# Nanobody mutations against a DUF4160 protein

The target is a DUF4160 domain-containing protein from Leptolyngbyaceae. Its site combines a strand (Asn3 to Ala7), the loop residue Asp8 and a helical face running from Leu66 to Leu80. The binder is a nanobody, numbered sequentially rather than by an antibody scheme. All structures and binding outcomes here are computed, not measured.

Target sequence: MGNVLTADGFRFFMPSNDHEPNHVHVEKGEFATKIDISGDQAILMKGEESKRTAKDPKLRKKALRLANTYLQTLKEEWRLRQ

Starting binder: QVQLQESGGGLVQAGGSLRLSCAASGSTSIALFMGWYRQAPGKLRELVAAIHKSGSTTYADSVKGRFTISRDNAKNTVYLQMNSLKAEDTAVYYCNALYRGSGNIQEYWGQGTQVTVSS

Here is the predicted structure of the unmutated complex.
Amino acid sequence: MGNVLTADGFRFFMPSNDHEPNHVHVEKGEFATKIDISGDQAILMKGEESKRTAKDPKLRKKALRLANTYLQTLKEEWRLRQ
Amino acid sequence: QVQLQESGGGLVQAGGSLRLSCAASGSTSIALFMGWYRQAPGKLRELVAAIHKSGSTTYADSVKGRFTISRDNAKNTVYLQMNSLKAEDTAVYYCNALYRGSGNIQEYWGQGTQVTVSS
């Protein structure tokens, strides 16, 4: 599962086909979370709000903003990797 | 390696119009995403407008109804028509684009063009 996109120091990865909603992993330094890209907005995956690695509110906000900016592109890349 | 070149910036009076252009060179493929960001001194860089390969568009609330993004895929160029300009629109405007590389999506940025709106 390789890097899909790097933007503003955030690295976005797509998992292998699995049982979760369409999502991307995002990392920057110790910050790490999963973002649901299945809907009309990119939002944190269920349960991610309480994870230690996703607590930094500035990094969380930036990661969500980038995912929303590139949402259609991330959705298309997800489909191509299936 | 893609290079992005902005043009069309300058000084304009409030209420006026400018048209920014951003031409991509170094790729024969169509960009997955082309967008305009802006950054004023002391402020964070913000997305102004974006256009996807599909043609769908997104705008910041502060520019809706005044700015229009469009693209010409044959020329690998994105445009930003900026009407009814306000002092608050003063910023360096940056073009960015996403292109499919050989295993990932690659992000590119232009050097920026200054837009100054005088009152």

Each candidate is built on the incumbent, the best design so far, and compared with it. Mutated residues are always the binder's.

## Ile105 to leucine

With leucine in place of Ile105 in CDR3, predicted binding falls far below the incumbent's. Isoleucine forms a backbone hydrogen bond with target Val4 and packs against Leu5 and Glu77, bridging strand and helix. The candidate yields no reliable complex. These side chains are isomers, so shape probably matters.

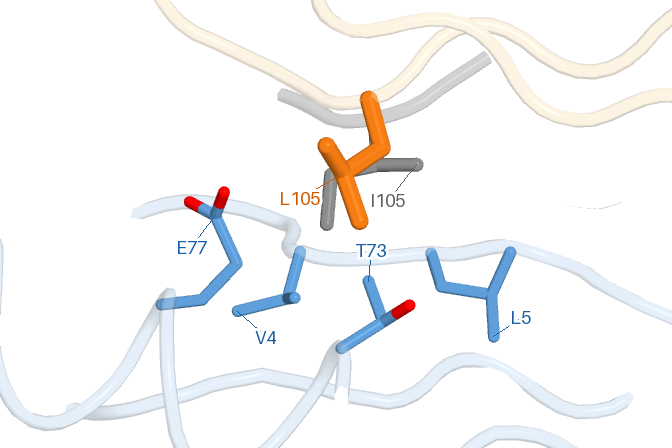
Leucine in place of Ile105 near target Val4, Leu5, Thr73 and Glu77, with the old side chain gray, the new one orange and the target blue. Here and below, any dashes link polar atoms that lie close in one sampled model; the discussion ignores those that don't recur across predictions.

## Asn104 to threonine

For threonine in place of Asn104 in CDR3, predicted binding is flat. Asparagine rests against target Val4, and threonine also reaches Asn3, while binder Gly103 loses its backbone hydrogen bond to target Arg81. The incumbent stays.

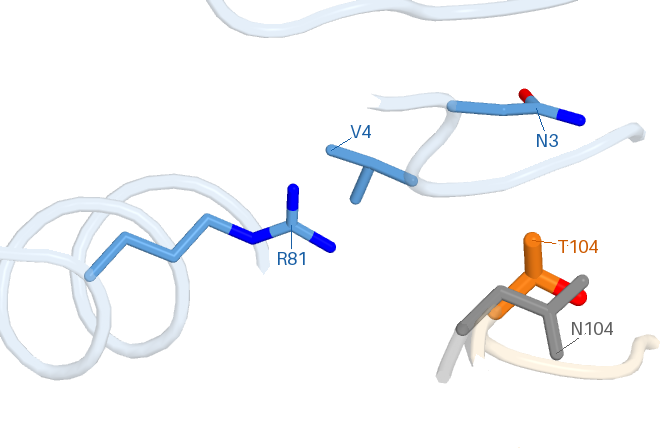
Threonine in place of Asn104, with target Asn3, Val4 and Arg81.

## Ile105 to methionine

Methionine in place of Ile105 is a large predicted loss. It extends the backbone pairing to target Thr6 and packs against Val4 and Leu5, but leaves Glu77. Despite new contacts elsewhere, binder Leu32 loses target Thr73, and binder Phe33 shifts from Thr69 and Tyr70 to Thr73. The longer side chain may unseat the binder on the helix.

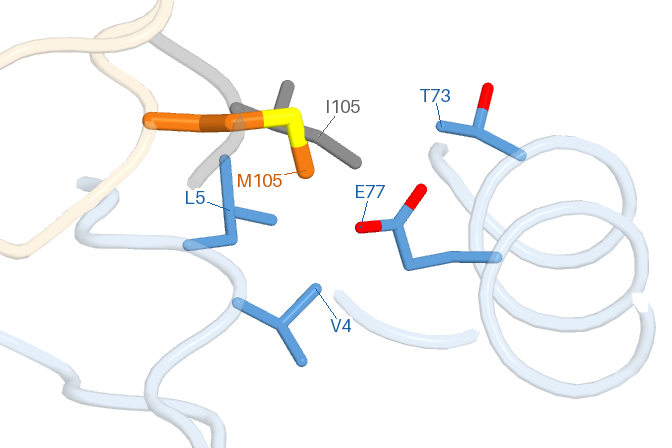
Methionine in place of Ile105, with target Val4, Leu5, Thr73 and Glu77.

## Gly103 to leucine

Introduced into CDR3, leucine in place of Gly103 is neutral for predicted binding and is not kept. The hydrogen bond to target Arg81 persists, as it uses the binder's backbone, and the added side chain finds no partner.

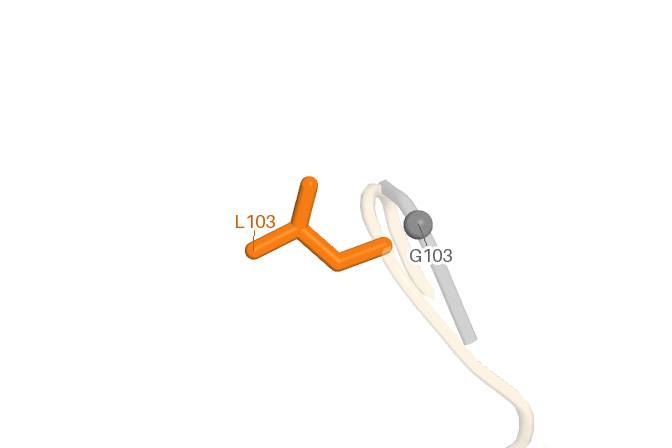
Leucine in place of Gly103, with no target residue near enough to draw.

## His52 to glutamine

Glutamine in place of His52 in CDR2 is a predicted improvement and gives a new incumbent. Histidine both packs against and hydrogen-bonds to target Gln72. Glutamine keeps only the packing, and binder Ser54 and Ser56 also lose their bonds to Gln72. These changes do not explain the gain, but suggest those bonds are dispensable.

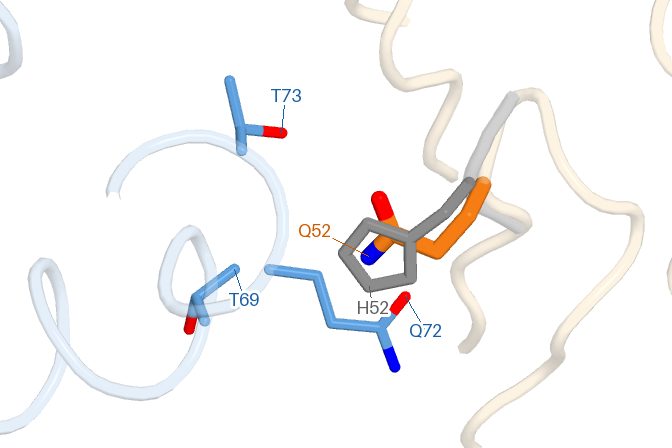
Glutamine in place of His52, with target Thr69, Gln72 and Thr73.

## Leu98 to methionine

For methionine in place of Leu98 in CDR3, predicted binding is sharply down. Leucine packs against target Tyr70 and Thr73, whereas the candidate has no dependable pose. A flexible, unbranched chain may fill this space less well.

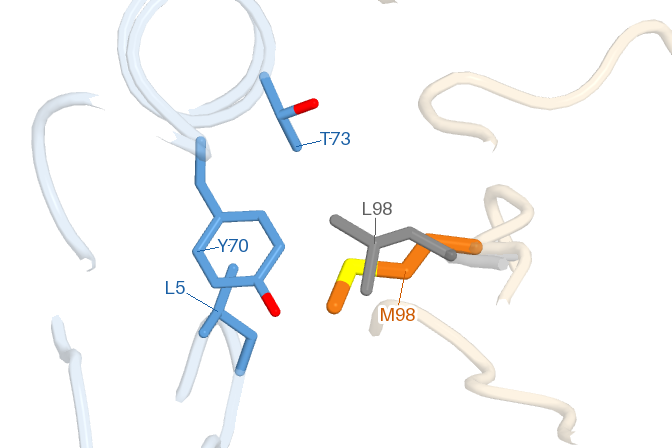
Methionine in place of Leu98, with target Leu5, Tyr70 and Thr73.

## Ser54 to leucine

Leucine in place of Ser54 in CDR2 is a loss for predicted binding. Neither residue holds a steady target contact in this background, so the contacts leave the decline unexplained.

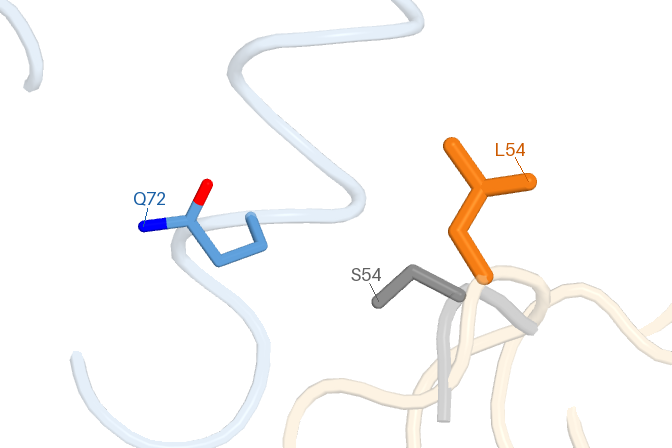
Leucine in place of Ser54, with target Gln72.

## Phe33 to isoleucine and Ile105 to serine

Introduced together, isoleucine in place of Phe33 and serine in place of Ile105 are a major predicted setback, with no trustworthy pose. In the incumbent, the CDR1 phenylalanine covers target Thr69 and Tyr70, while Ile105 lies against Leu5 and Glu77. Both mutations remove nonpolar bulk, and their effects cannot be separated.

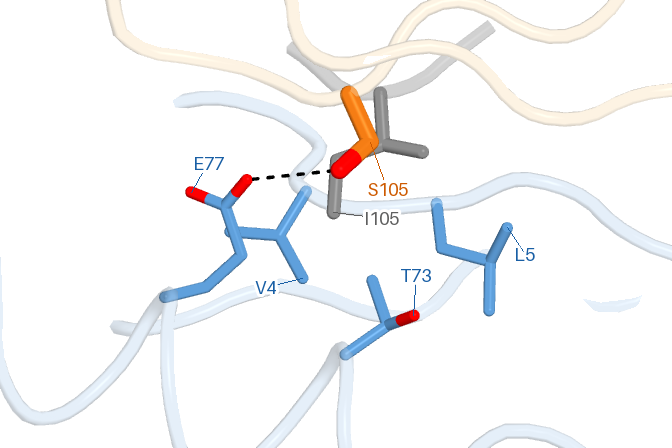
Serine in place of Ile105, with target Val4, Leu5, Thr73 and Glu77.

## Leu32 to alanine and Ile105 to asparagine

Alanine in place of Leu32 with asparagine in place of Ile105 is a steep predicted regression, again without a credible complex. Alanine shortens the CDR1 side chain that meets target Thr73, and asparagine puts an amide beside nonpolar Leu5. Either could be responsible.

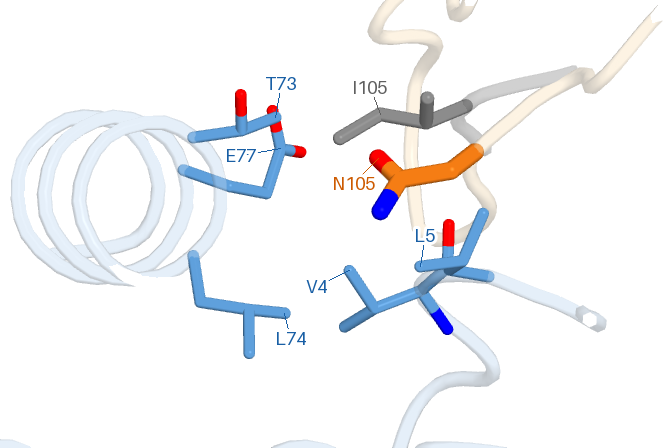
Asparagine in place of Ile105, laid onto the incumbent's pose, with target Val4, Leu5, Thr73, Leu74 and Glu77.

## Asn104 to valine

For valine in place of Asn104, predicted binding is up, and the candidate becomes the incumbent. Packing moves from target Val4 to Asn3 and Leu5. Binder Leu98 now reaches Leu5, Ile105 adds backbone pairing with Thr6, and Glu107 hydrogen-bonds to the backbone of Asp8. Valine favors extended strands and may settle CDR3 along the target's strand. Similarly branched threonine brings no gain, so a fully nonpolar side chain appears to matter too.

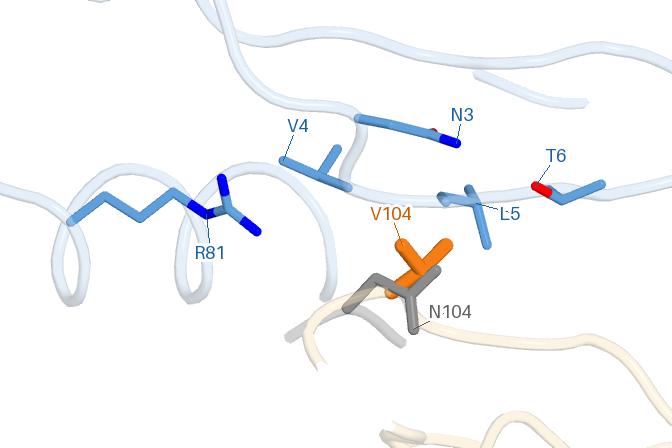
Valine in place of Asn104, with target Asn3 to Thr6 and Arg81.

## Asn96 to tyrosine and Gly103 to arginine

Tyrosine in place of Asn96 plus arginine in place of Gly103, both in CDR3, is a heavy predicted loss and leaves the pose uncertain. The original residues hydrogen-bond to target Tyr70 and Arg81, respectively. Tyrosine could crowd the former and arginine could repel the latter, but neither mutation is tested alone.

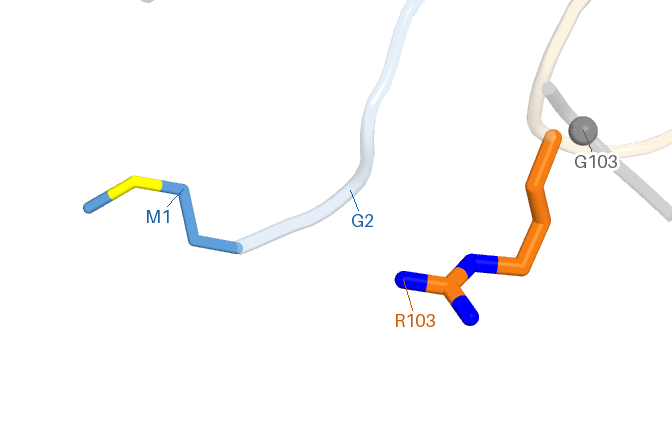
Arginine in place of Gly103, with target Met1 and Gly2.

## Gln106 to threonine

Introduced into CDR3, threonine in place of Gln106 is a neutral change for predicted binding and is not retained. Both residues only graze target Thr6, which probably explains the tolerance.

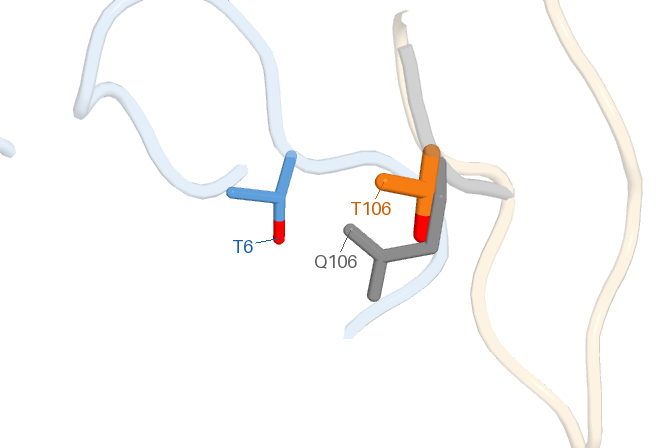
Threonine in place of Gln106, with target Thr6.

## Leu32 and Gln106 to histidine

Histidine in place of both Leu32 and Gln106 is a predicted improvement, and both mutations carry forward. His32 packs against target Thr73 as leucine does, and His106 remains marginal at Thr6. Hydrogen bonds that the incumbent makes from binder Gln52 to Thr73 and from Gly103 to Arg81 disappear. The contacts do not account for the gain, and neither histidine can be credited alone.

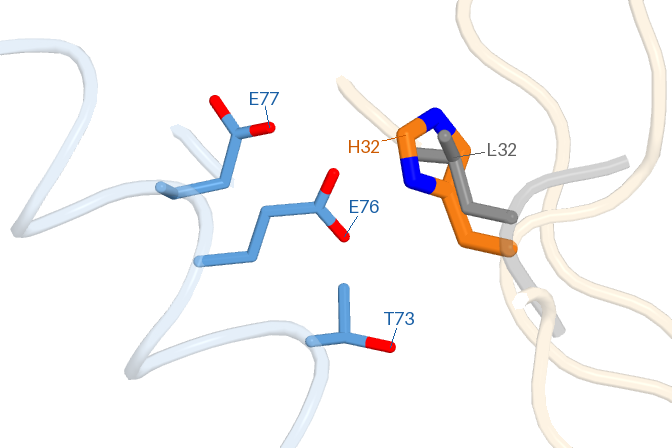
Histidine in place of Leu32, with target Thr73, Glu76 and Glu77.

## Val104 to asparagine

For asparagine in place of Val104, a reversion, predicted binding is far down. Asparagine keeps the contact with target Asn3 but trades packing on Leu5 for hydrogen bonds to the Val4 and Leu5 backbone. Binder Glu107 loses its backbone pairing with Thr6 and its packing on Tyr70, His32 leaves Thr73, and Arg100 approaches the like-charged target Arg81. This supports the inference that valine steadies the wider interface.

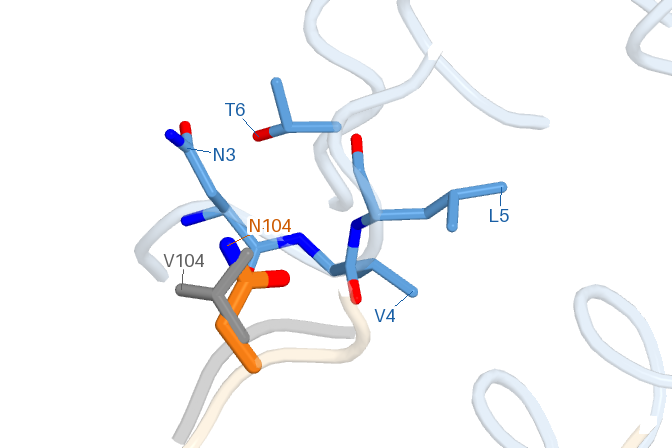
Asparagine in place of Val104, with target Asn3 to Thr6.

## Ile105 to threonine

Threonine in place of Ile105 is a large loss for predicted binding. It retains the backbone pairing with target Val4 and Thr6 and the contact with Leu5, but hydrogen-bonds to Glu77 instead of packing against it. Binder His32 again leaves Thr73, and Arg100 nears target Arg81. Branching like isoleucine's seems insufficient without its nonpolar bulk.

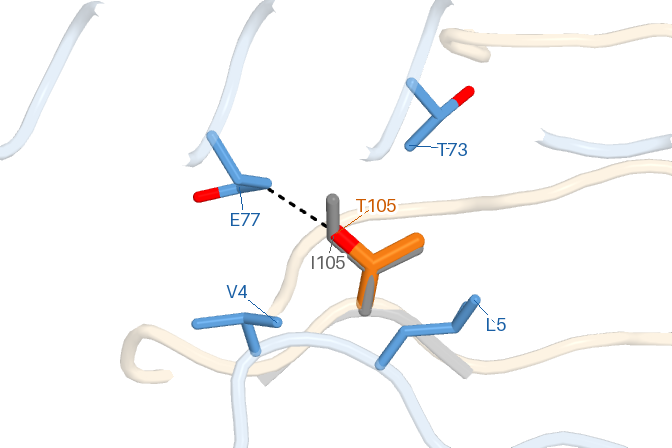
Threonine in place of Ile105, with target Val4, Leu5, Thr73 and Glu77.

## Leu98 to tyrosine

Introduced into this incumbent, tyrosine in place of Leu98 is a severe predicted setback, with no reliable pose. Leucine sits among target Leu5, Tyr70 and Thr73, a space probably too tight for a phenol ring. Together with the methionine result, this suggests a need for a compact, branched shape.

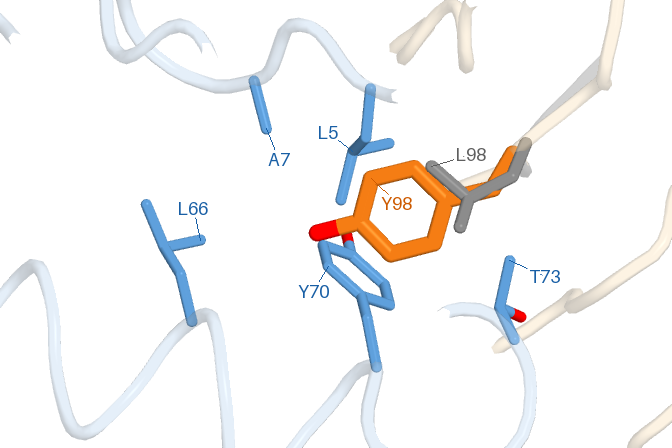
Tyrosine in place of Leu98, laid onto the incumbent's pose, with target Leu5, Ala7, Leu66, Tyr70 and Thr73.

## Phe33 to tryptophan and Leu98 to methionine

Tryptophan in place of Phe33 with methionine in place of Leu98 is a large predicted regression, and no convincing complex emerges. Both original residues pack against target Tyr70. Methionine alone is strongly unfavorable in an earlier background, so the larger ring's own effect is unknown.

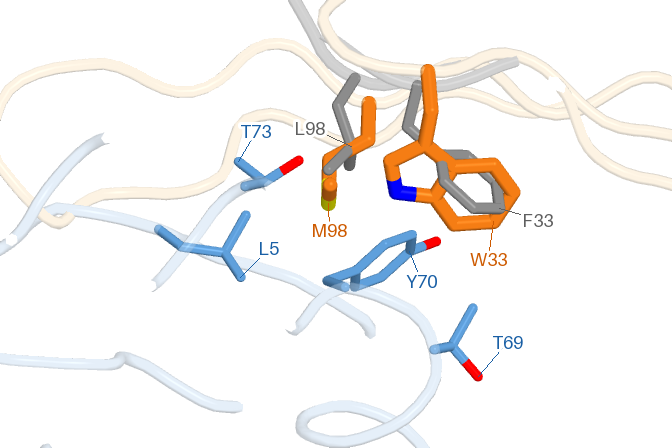
Tryptophan in place of Phe33 and methionine in place of Leu98, laid onto the incumbent's pose, with target Leu5, Thr69, Tyr70 and Thr73.

## The resulting design

The best design carries His32, Gln52, Val104 and His106. Its interface is modeled with confidence, and its predicted binding is far better than the starting binder's.

Final binder: QVQLQESGGGLVQAGGSLRLSCAASGSTSIAHFMGWYRQAPGKLRELVAAIQKSGSTTYADSVKGRFTISRDNAKNTVYLQMNSLKAEDTAVYYCNALYRGSGVIHEYWGQGTQVTVSS

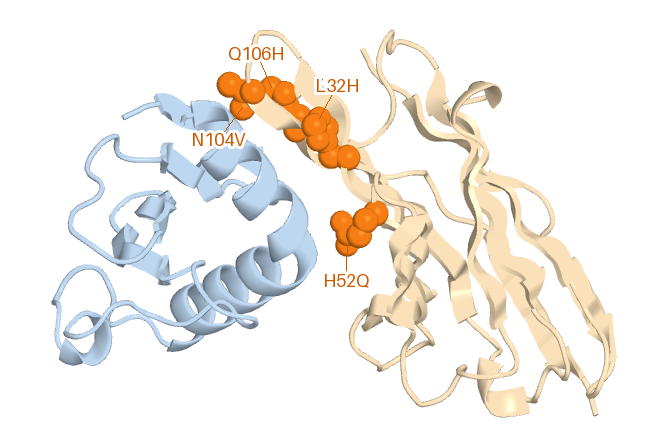
The final complex, with the target pale blue, the binder pale orange and the mutated side chains as orange spheres.

## What the target asks of a binder

The predictions favor a CDR3 that pairs with the target's strand and packs closely between strand and helix. They call for nonpolar, branched side chains: leucine at binder position 98 against target Leu5, Tyr70 and Thr73, valine at 104 against Asn3 and Leu5, and isoleucine at 105 against Leu5 and Glu77.

Around this core, binder Phe33 covers Thr69 and Tyr70, Asn96 and Glu107 hydrogen-bond to Tyr70, and Arg100 forms a salt bridge with Glu77, although none is varied alone. Glutamine is preferred to histidine at 52, and the histidines at 32 and 106 are supported only as a pair. Position 103 tolerates leucine, and 106 tolerates threonine.

The predictions argue against methionine or tyrosine at 98, asparagine at 104, leucine at 54, and even conservative replacements at 105. In these models, extra hydrogen bonds do not make up for disturbed core packing.